# Substitutions in a minibinder modeled against a bacterial sigma subunit

The target was the RNA polymerase subunit sigma from Bacillales, possibly a single domain of it.

Target sequence: MAGRPFTRGGFIIGVPKLSEPKQVRLLLSDIHALQARANSGDYTAVDVLVDLGAAIKQANLTRRQREALHYVYVRDMTQSAAAAEMGSRQQRVADYVAGAEQKIADVYYYWAGHKEGYDV

Starting binder sequence: SIAGLHTEMARRVEGMSDPKEQIAAMADFIAVNKAAGRLSFEAKKQLKNLLDEMKEALEDNPSDEAAAEEIKELAREQAQWFLDNQ

Predicted complex (target, then binder):
Amino acid sequence: MAGRPFTRGGFIIGVPKLSEPKQVRLLLSDIHALQARANSGDYTAVDVLVDLGAAIKQANLTRRQREALHYVYVRDMTQSAAAAEMGSRQQRVADYVAGAEQKIADVYYYWAGHKEGYDV
Amino acid sequence: SIAGLHTEMARRVEGMSDPKEQIAAMADFIAVNKAAGRLSFEAKKQLKNLLDEMKEALEDNPSDEAAAEEIKELAREQAQWFLDNQ
Repeated sequence: MAGRPFTRGGFIIGVPKLSEPKQVRLLLSDIHALQARANSGDYTAVDVLVDLGAAIKQANLTRRQREALHYVYVRDMTQSAAAAEMGSRQQRVADYVAGAEQKIADVYYYWAGHKEGYDV
Repeated sequence: SIAGLHTEMARRVEGMSDPKEQIAAMADFIAVNKAAGRLSFEAKKQLKNLLDEMKEALEDNPSDEAAAEEIKELAREQAQWFLDNQ
């Protein structure tokens, strides 16, 4: 699977790299810009957001993983600030975020044609 | 019934005080039922998530006692899910 770097603020449609967790991280860090583009009628951004929502739903994240993603990417909090909100430590938040990004990337990997033998 | 098995497993977990033993017992229960063909695809996903939640409870509570209490709640909620989706 040949891939190109996922560009900030752009979407690589022809060769998706979202099966790698660092690309999921980059997508999530752009979520507010994506939402603004979708609100302005950019249907490419709408499609990406719809797919991301479906991937998150299918990823079956734990409660702590969902909370950590919300604080870090939706609320734009540092991991230390998110840890304070969650009654946790920064390293635990880092682990929750990384685990969530991996689970989401696994969904995109599955969608990219690796559905045979998928067993979570 | 599979819902009845989950209800009994939740009661067994509630009788334990060591969160590592609770997690091991739940993992074994899941493995046995998966091997016996008693778990749908959705049930397998729910139970994998349950184990992840229990491990996070062990790691992110201030004491084993607090972790064990959260694990009991998780097991109870999952047993209720099976009852509601039967």

All structures here were computed, and every statement about binding is a prediction drawn from them rather than a measurement.

## 1. Mutant E53->P

The binder was modified by E53->P, and its predicted affinity fell sharply. In helix 3 of the binder, E53 had rested against the target's T62 and hydrogen-bonded to the backbone of R63. The mutant could not be placed reliably on the target. Proline cannot reproduce that side-chain bond and tends to distort helices, and either effect may have contributed. The starting design remained the parent sequence.

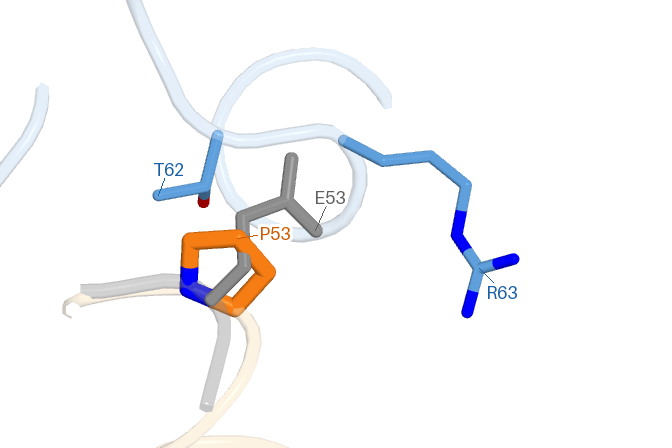
The E53->P substitution beside target residues T62 and R63, with the old side chain in gray, the new one in orange and the target's residues in blue. These views use one predicted model apiece and draw its polar contacts as dashes; the description keeps to bonds found in a majority of the models.

## 2. Mutant N49->H + E70->W

The N49->H + E70->W mutant lost much of its predicted affinity and was discarded. N49, in helix 3, had lain against the target's N60 and hydrogen-bonded to the backbone of T62, while E70, in helix 4, had formed a salt bridge with the target's R64. No trustworthy complex emerged. Histidine may have fitted poorly against the target's loop, and tryptophan removed a complementary charge, but the two effects could not be separated.

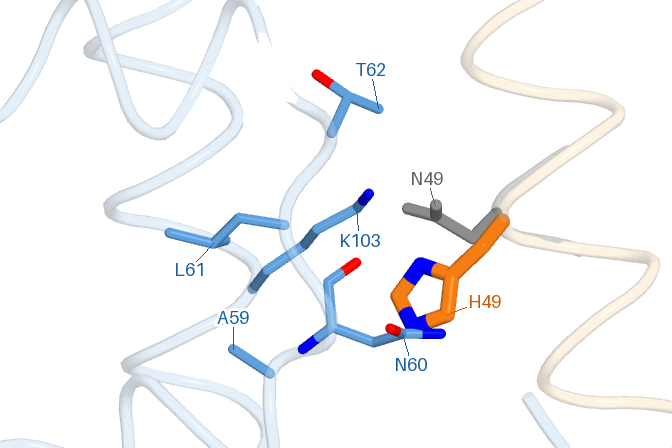
The N49->H substitution with target residues A59, N60, L61, T62 and K103.

## 3. Mutant D52->S

When D52->S was made, predicted binding went down steeply. D52, in helix 3, had formed a salt bridge with the target's K103, and without it the binder's position became uncertain. Serine is short and neutral, so the lost charge pairing was a likely cause. The aspartate was retained.

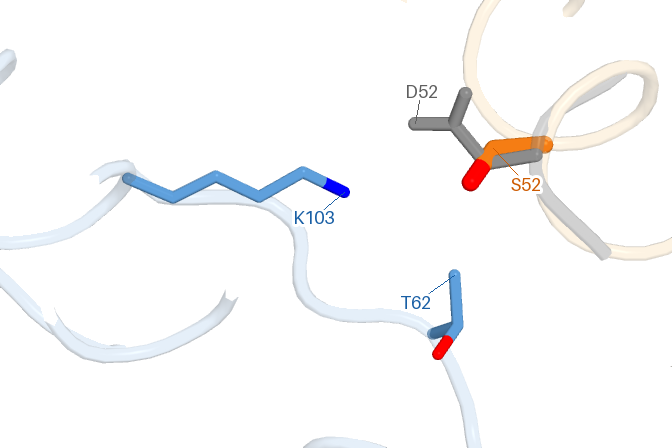
The D52->S substitution with target residues T62 and K103.

## 4. Mutant E56->K + E70->M

Per the model, E56->K + E70->M probably impaired recognition severely. E56, in helix 3, had hydrogen-bonded to the target's T62 and nestled against T62, R64 and Y96. Lysine brought a positive charge toward R64 just as methionine removed the binder's E70 salt bridge to that arginine. Either change could have accounted for the lack of a dependable complex, and neither was kept.

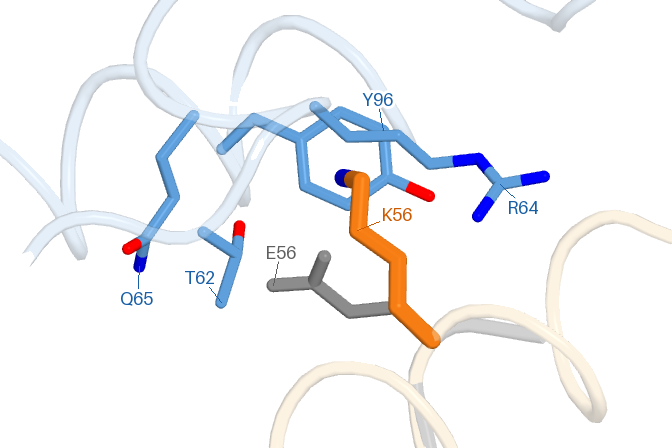
The E56->K substitution with target residues T62, R64, Q65 and Y96.

## 5. Mutant K44->L

The binder was altered through K44->L, and its computed affinity dropped a long way. K44, in helix 3, had only grazed the target's V120, yet the leucine mutant found no convincing binding position. So faint a contact did not explain the loss. The parent sequence was unchanged.

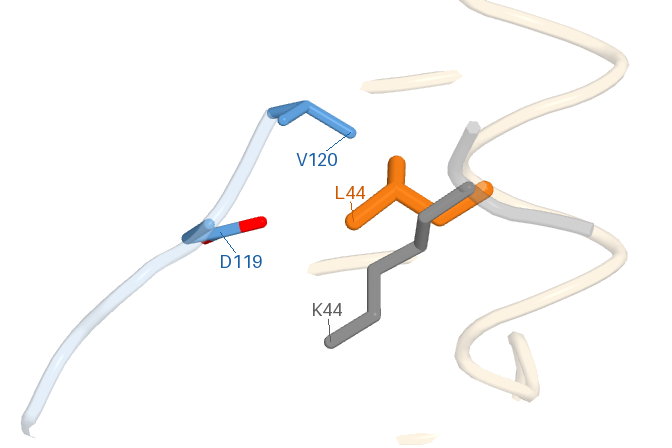
The K44->L substitution with target residues D119 and V120.

## 6. Mutant K48->F + E53->S

The K48->F + E53->S mutant gave up much of its modeled affinity and was set aside. Both positions lay in helix 3, where K48 had made no lasting contact and E53 had engaged the target's T62 and the backbone of R63. The mutant's placement was unreliable. Serine may have been too short to reach R63, although the new aromatic ring could equally have been responsible.

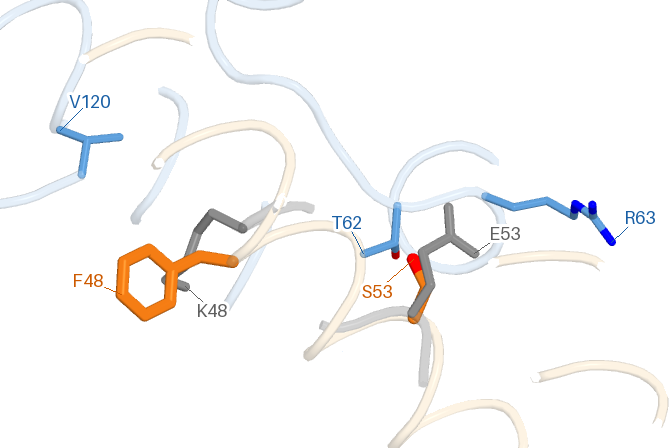
The K48->F and E53->S substitutions with target residues T62, R63 and V120.

## 7. Mutant K44->Y + K45->I

With K44->Y + K45->I, predicted binding went up greatly. In helix 3, K44 had merely brushed the target's V120, whereas Y44 hydrogen-bonded to D106 and lay against D106 and Y118. K45 had touched the target's V120 and made hydrogen bonds with Q58 and N60, whereas I45 sat against A59 and N60.

The binder also shifted. Its K34 met the target's Y118, its L39 formed a backbone-to-backbone hydrogen bond with D119, and its F41 reached Q58. Meanwhile, its E53 lost the bond to the target's R63, and its D60 lost the bond to S88 and its close packing with R64. Exchanging flexible lysines for firmer, less polar side chains plausibly seated this end of the helix better, though this mutant alone could not divide the credit. It became the parent sequence.

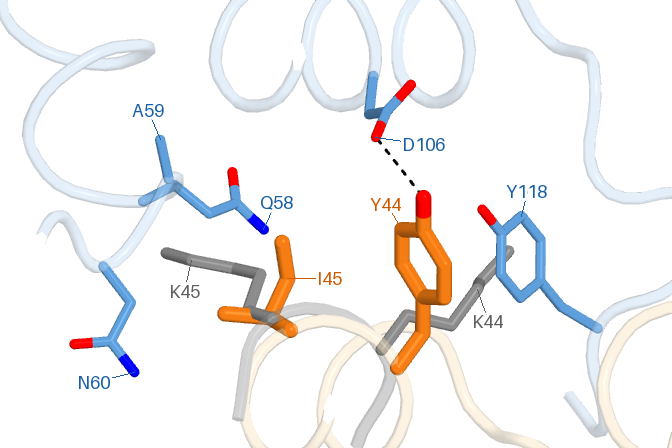
The K44->Y and K45->I substitutions with target residues Q58, A59, N60, D106 and Y118.

## 8. Mutant I45->K

According to the model, the reversion I45->K probably weakened recognition greatly. Isoleucine's packing against the target's A59 and N60 gave way to a hydrogen bond between the binder's backbone and N60, and the binder moved again. Its E53 regained the target's R63 and its D60 engaged R92 and Y96, but the recently acquired contacts of K34, L39 and F41 disappeared. Because Y44 was still present, this isolated a contribution from I45, which appeared to support the shifted arrangement and was kept.

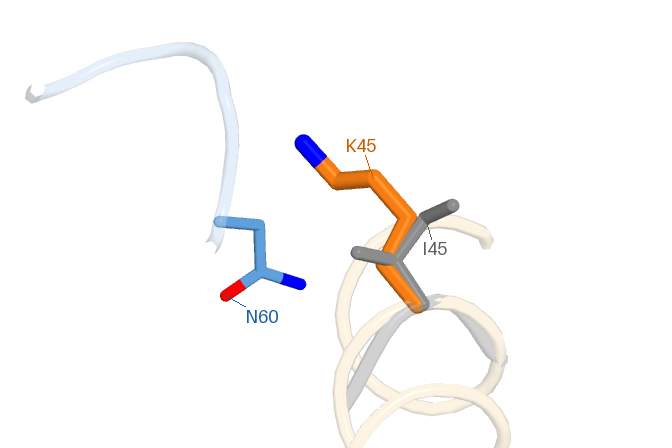
The I45->K substitution with target residue N60.

## 9. Mutant E56->L

The binder was changed by E56->L, and its predicted affinity fell heavily, with no reliable complex remaining. E56 had still been hydrogen-bonded to the target's T62 and in contact with R64 and Y96. Leucine offered comparable bulk but neither a hydrogen-bond acceptor nor a negative charge, which suggested that filling this space was not enough. Glutamate stayed.

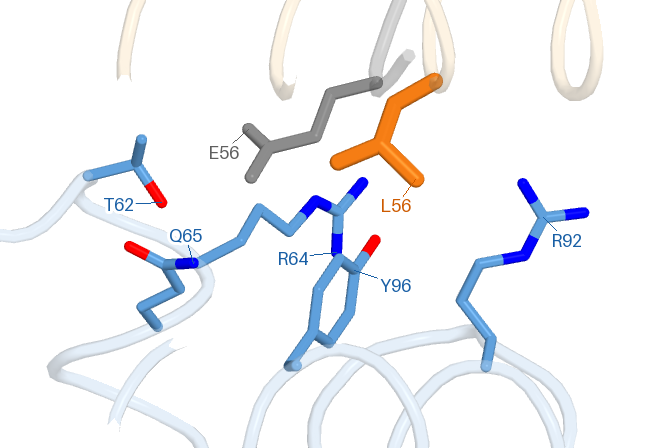
The E56->L substitution with target residues T62, R64, Q65, R92 and Y96.

## 10. Mutant N49->L + E53->N

The N49->L + E53->N mutant suffered a large loss of predicted affinity and was dropped. In the parent sequence, N49 lay against the target's N60, while E53 now only skimmed T62. The model could not settle the mutant on the target. Leucine may have suited the polar N60 poorly, but the simultaneous change at position 53 left the cause open.

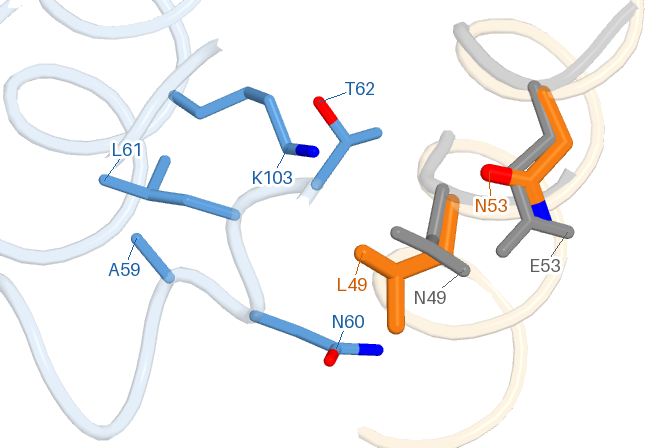
The N49->L and E53->N substitutions with target residues A59, N60, L61, T62 and K103.

## 11. Mutant Q46->M + E56->T

Once Q46->M + E56->T was introduced, computed binding went down markedly. At position 46 in helix 3, methionine touched the target's N60 as lightly as glutamine had. T56, however, lost the glutamate's contacts with the target's T62 and R64 and only grazed Y96. The shorter side chain was therefore the likelier cause, consistent with the other replacements of E56. Neither substitution was carried forward.

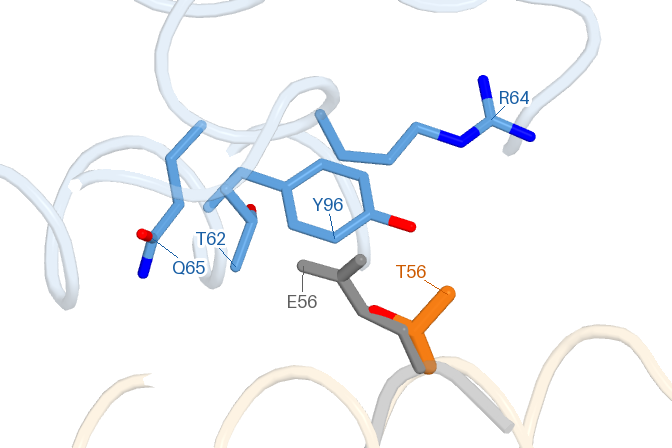
The E56->T substitution with target residues T62, R64, Q65 and Y96.

## 12. Mutant E59->D

Per the model, E59->D probably enhanced recognition. In helix 3, E59 had lain against the target's R92 and hydrogen-bonded to Y96, but it had also come close to the like-charged D95. D59 gave up the bond to Y96, stayed against R92, and gained a salt bridge and a backbone hydrogen bond with that arginine. Shortening the side chain by one methylene group apparently exchanged a repulsion for an attraction. This mutant became the parent sequence.

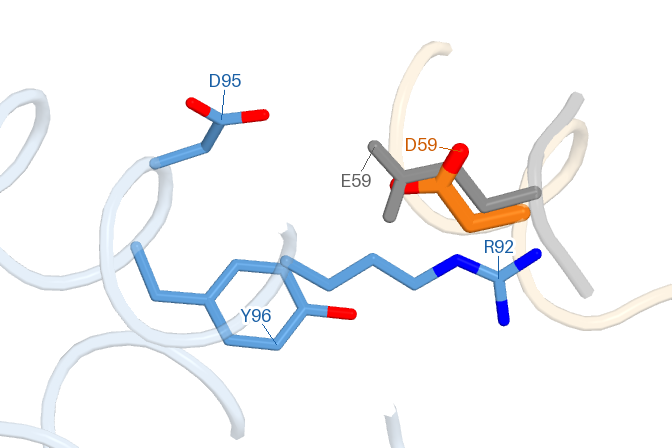
The E59->D substitution with target residues R92, D95 and Y96.

## 13. Mutant F41->I + D59->Y

The binder was modified through F41->I + D59->Y, and its predicted affinity fell steeply. F41, in helix 3, had been surrounded by the target's Q58, D106, V107, Y110 and Y118, and D59 had paired with R92. The substitutions removed an aromatic ring at one end of the interface and a charge at the other, so either or both may have cost the binder its well-defined position. The parent sequence stood.

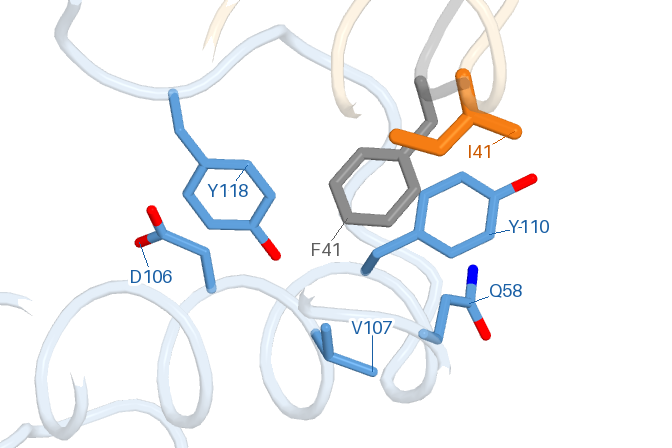
The F41->I substitution with target residues Q58, D106, V107, Y110 and Y118.

## 14. Mutant E53->F

The E53->F mutant lost predicted affinity and was not kept. Phenylalanine made fuller contact with the target's T62 than the glutamate had, so the contacts alone did not explain the decline. An acidic side chain may simply have suited this polar, arginine-rich stretch of the target better than a hydrophobic ring.

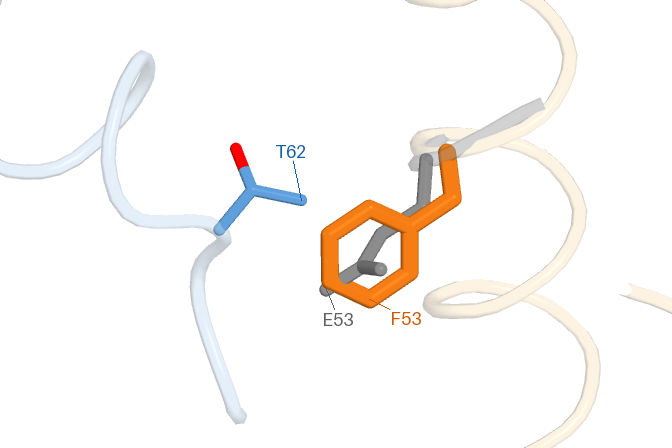
The E53->F substitution with target residue T62.

## 15. Mutant G37->K + E56->K

On making G37->K + E56->K, modeled binding went down drastically, and no credible complex was obtained. G37, in a binder loop, had lightly touched the target's G117, Y118 and D119, where a long side chain might have been awkward. K56 again replaced the acid that engaged the target's T62, R64 and Y96. That charge reversal was a plausible cause, though it was never tested alone. Both substitutions were rejected.

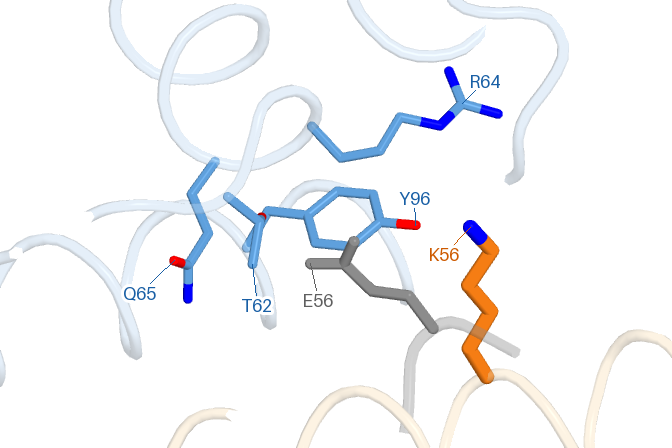
The E56->K substitution with target residues T62, R64, Q65 and Y96.

## 16. Mutant Q78->R + W81->F

In the model, Q78->R + W81->F probably improved recognition. Both positions lay in helix 4, and neither touched the target consistently before or after the change. Contacts thus offered no explanation, and an indirect effect on the binder's own fold remained conjecture. The pair entered the parent sequence together.

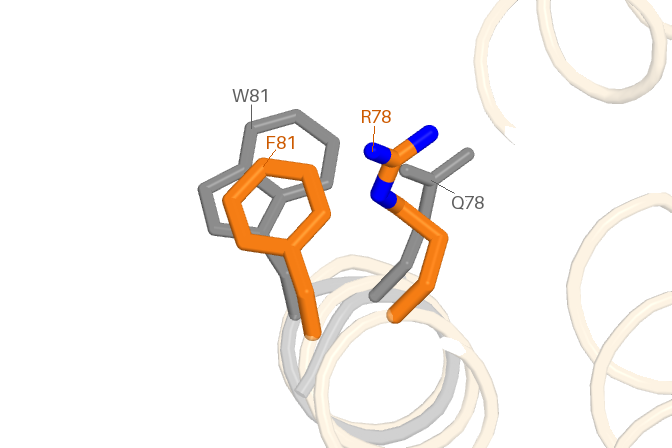
The Q78->R and W81->F substitutions, with no target residue near enough to be drawn.

## 17. Mutant L39->F + I45->L

The binder was altered by L39->F + I45->L, and its computed affinity fell. Loop position 39 kept its hydrogen bond with the target's D119, as befitted an interaction between backbones. L45 leaned on the target's Q58 instead of A59, and the binder's F41 lost contact with Q58. The different branching of leucine may have disturbed the local fit, although an effect of F39 could not be excluded. Neither substitution was retained.

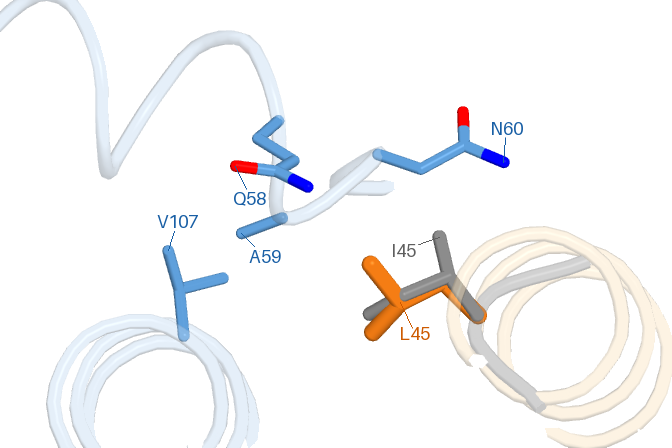
The I45->L substitution with target residues Q58, A59, N60 and V107.

## 18. Mutant F41->I

The F41->I mutant showed lower predicted affinity and was passed over. Isoleucine still reached the target's Y110 and Y118 but no longer Q58, D106 or V107, and the binder's I45 slid from A59 to Q58. The smaller side chain seemed to underfill the site. The decline was milder than in mutant 13, suggesting that D59->Y had added to the loss there.

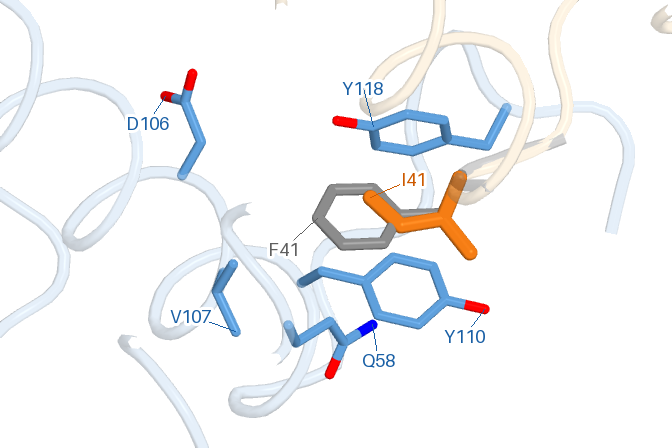
The F41->I substitution with target residues Q58, D106, V107, Y110 and Y118.

## 19. Mutant F41->Y + D60->N

When F41->Y + D60->N was made, predicted binding went down sharply. Y41 hydrogen-bonded to the target's Q58 and stayed against Y110 and Y118, but left D106 and V107. At the far end of helix 3, the binder's salt bridge from position 60 to the target's R64 became a hydrogen bond. The binder's Y44 also stopped packing against D106 and its I45 against A59, while its D59 gained bonds to the target's S88 and Y96. The new hydrogen bonds apparently did not compensate for the lost packing and charge pairing, but neither substitution could be blamed alone. Both were discarded.

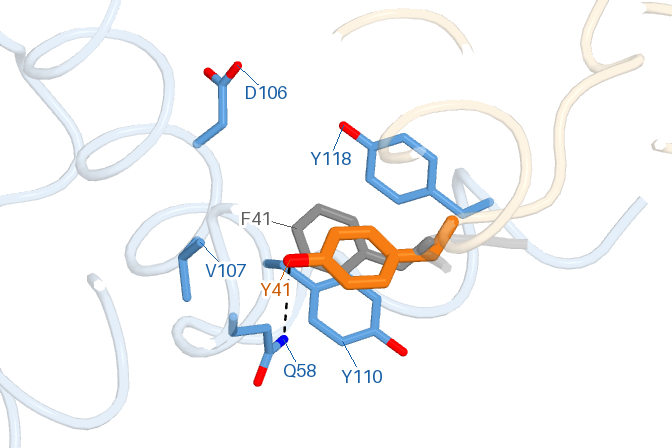
The F41->Y substitution with target residues Q58, D106, V107, Y110 and Y118.

## What the predictions favored

The best design was mutant 16, which carried K44->Y + K45->I + E59->D + Q78->R + W81->F. Its modeled interface was confident, and its predicted binding far exceeded that of the starting design.

Final binder sequence: SIAGLHTEMARRVEGMSDPKEQIAAMADFIAVNKAAGRLSFEAYIQLKNLLDEMKEALDDNPSDEAAAEEIKELARERAQFFLDNQ

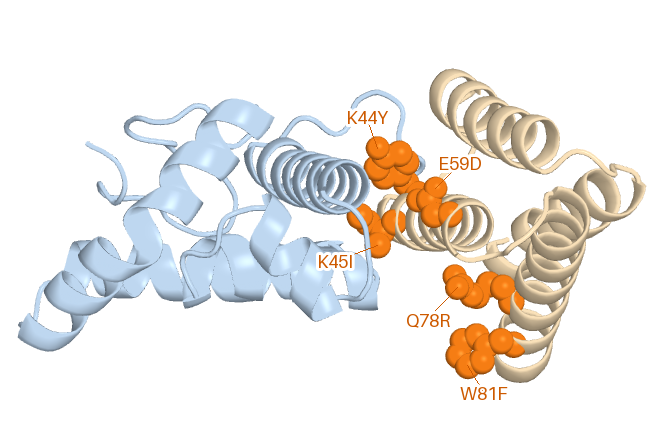
The whole final complex, with the target in pale blue, the binder in pale orange and the side chains that differ from the start as orange spheres.

Helix 3 of the binder carried most of the interface. At one end, the predictions favored closely fitted aromatic and aliphatic side chains: phenylalanine at 41 among the target's Q58, D106, V107, Y110 and Y118, tyrosine at 44 bonded to D106, and isoleucine at 45 against A59. Nearby, the binder's K34 met the target's Y118, and its L39 backbone bonded to D119. In the middle of the helix, the amides of Q46 and N49 hydrogen-bonded to the target's N60.

Along the rest of the helix, the predictions favored acids facing a basic surface. The binder's D52 paired with the target's K103 and bonded to Q65, its E53 rested on T62, and its E56 engaged T62, R64 and Y96. Its D59 paired with the target's R92, and its D60 with R64. Length mattered alongside charge, since aspartate at 59 avoided glutamate's close approach to the target's D95.

The changes to avoid, on these predictions, were loss of the acids at binder positions 52, 53 and 56, a smaller side chain such as isoleucine at 41, and lysine at 45. Replacing N49 or D60, or placing tyrosine at 41 or leucine at 45, was also disfavored, though only ever tested alongside another substitution.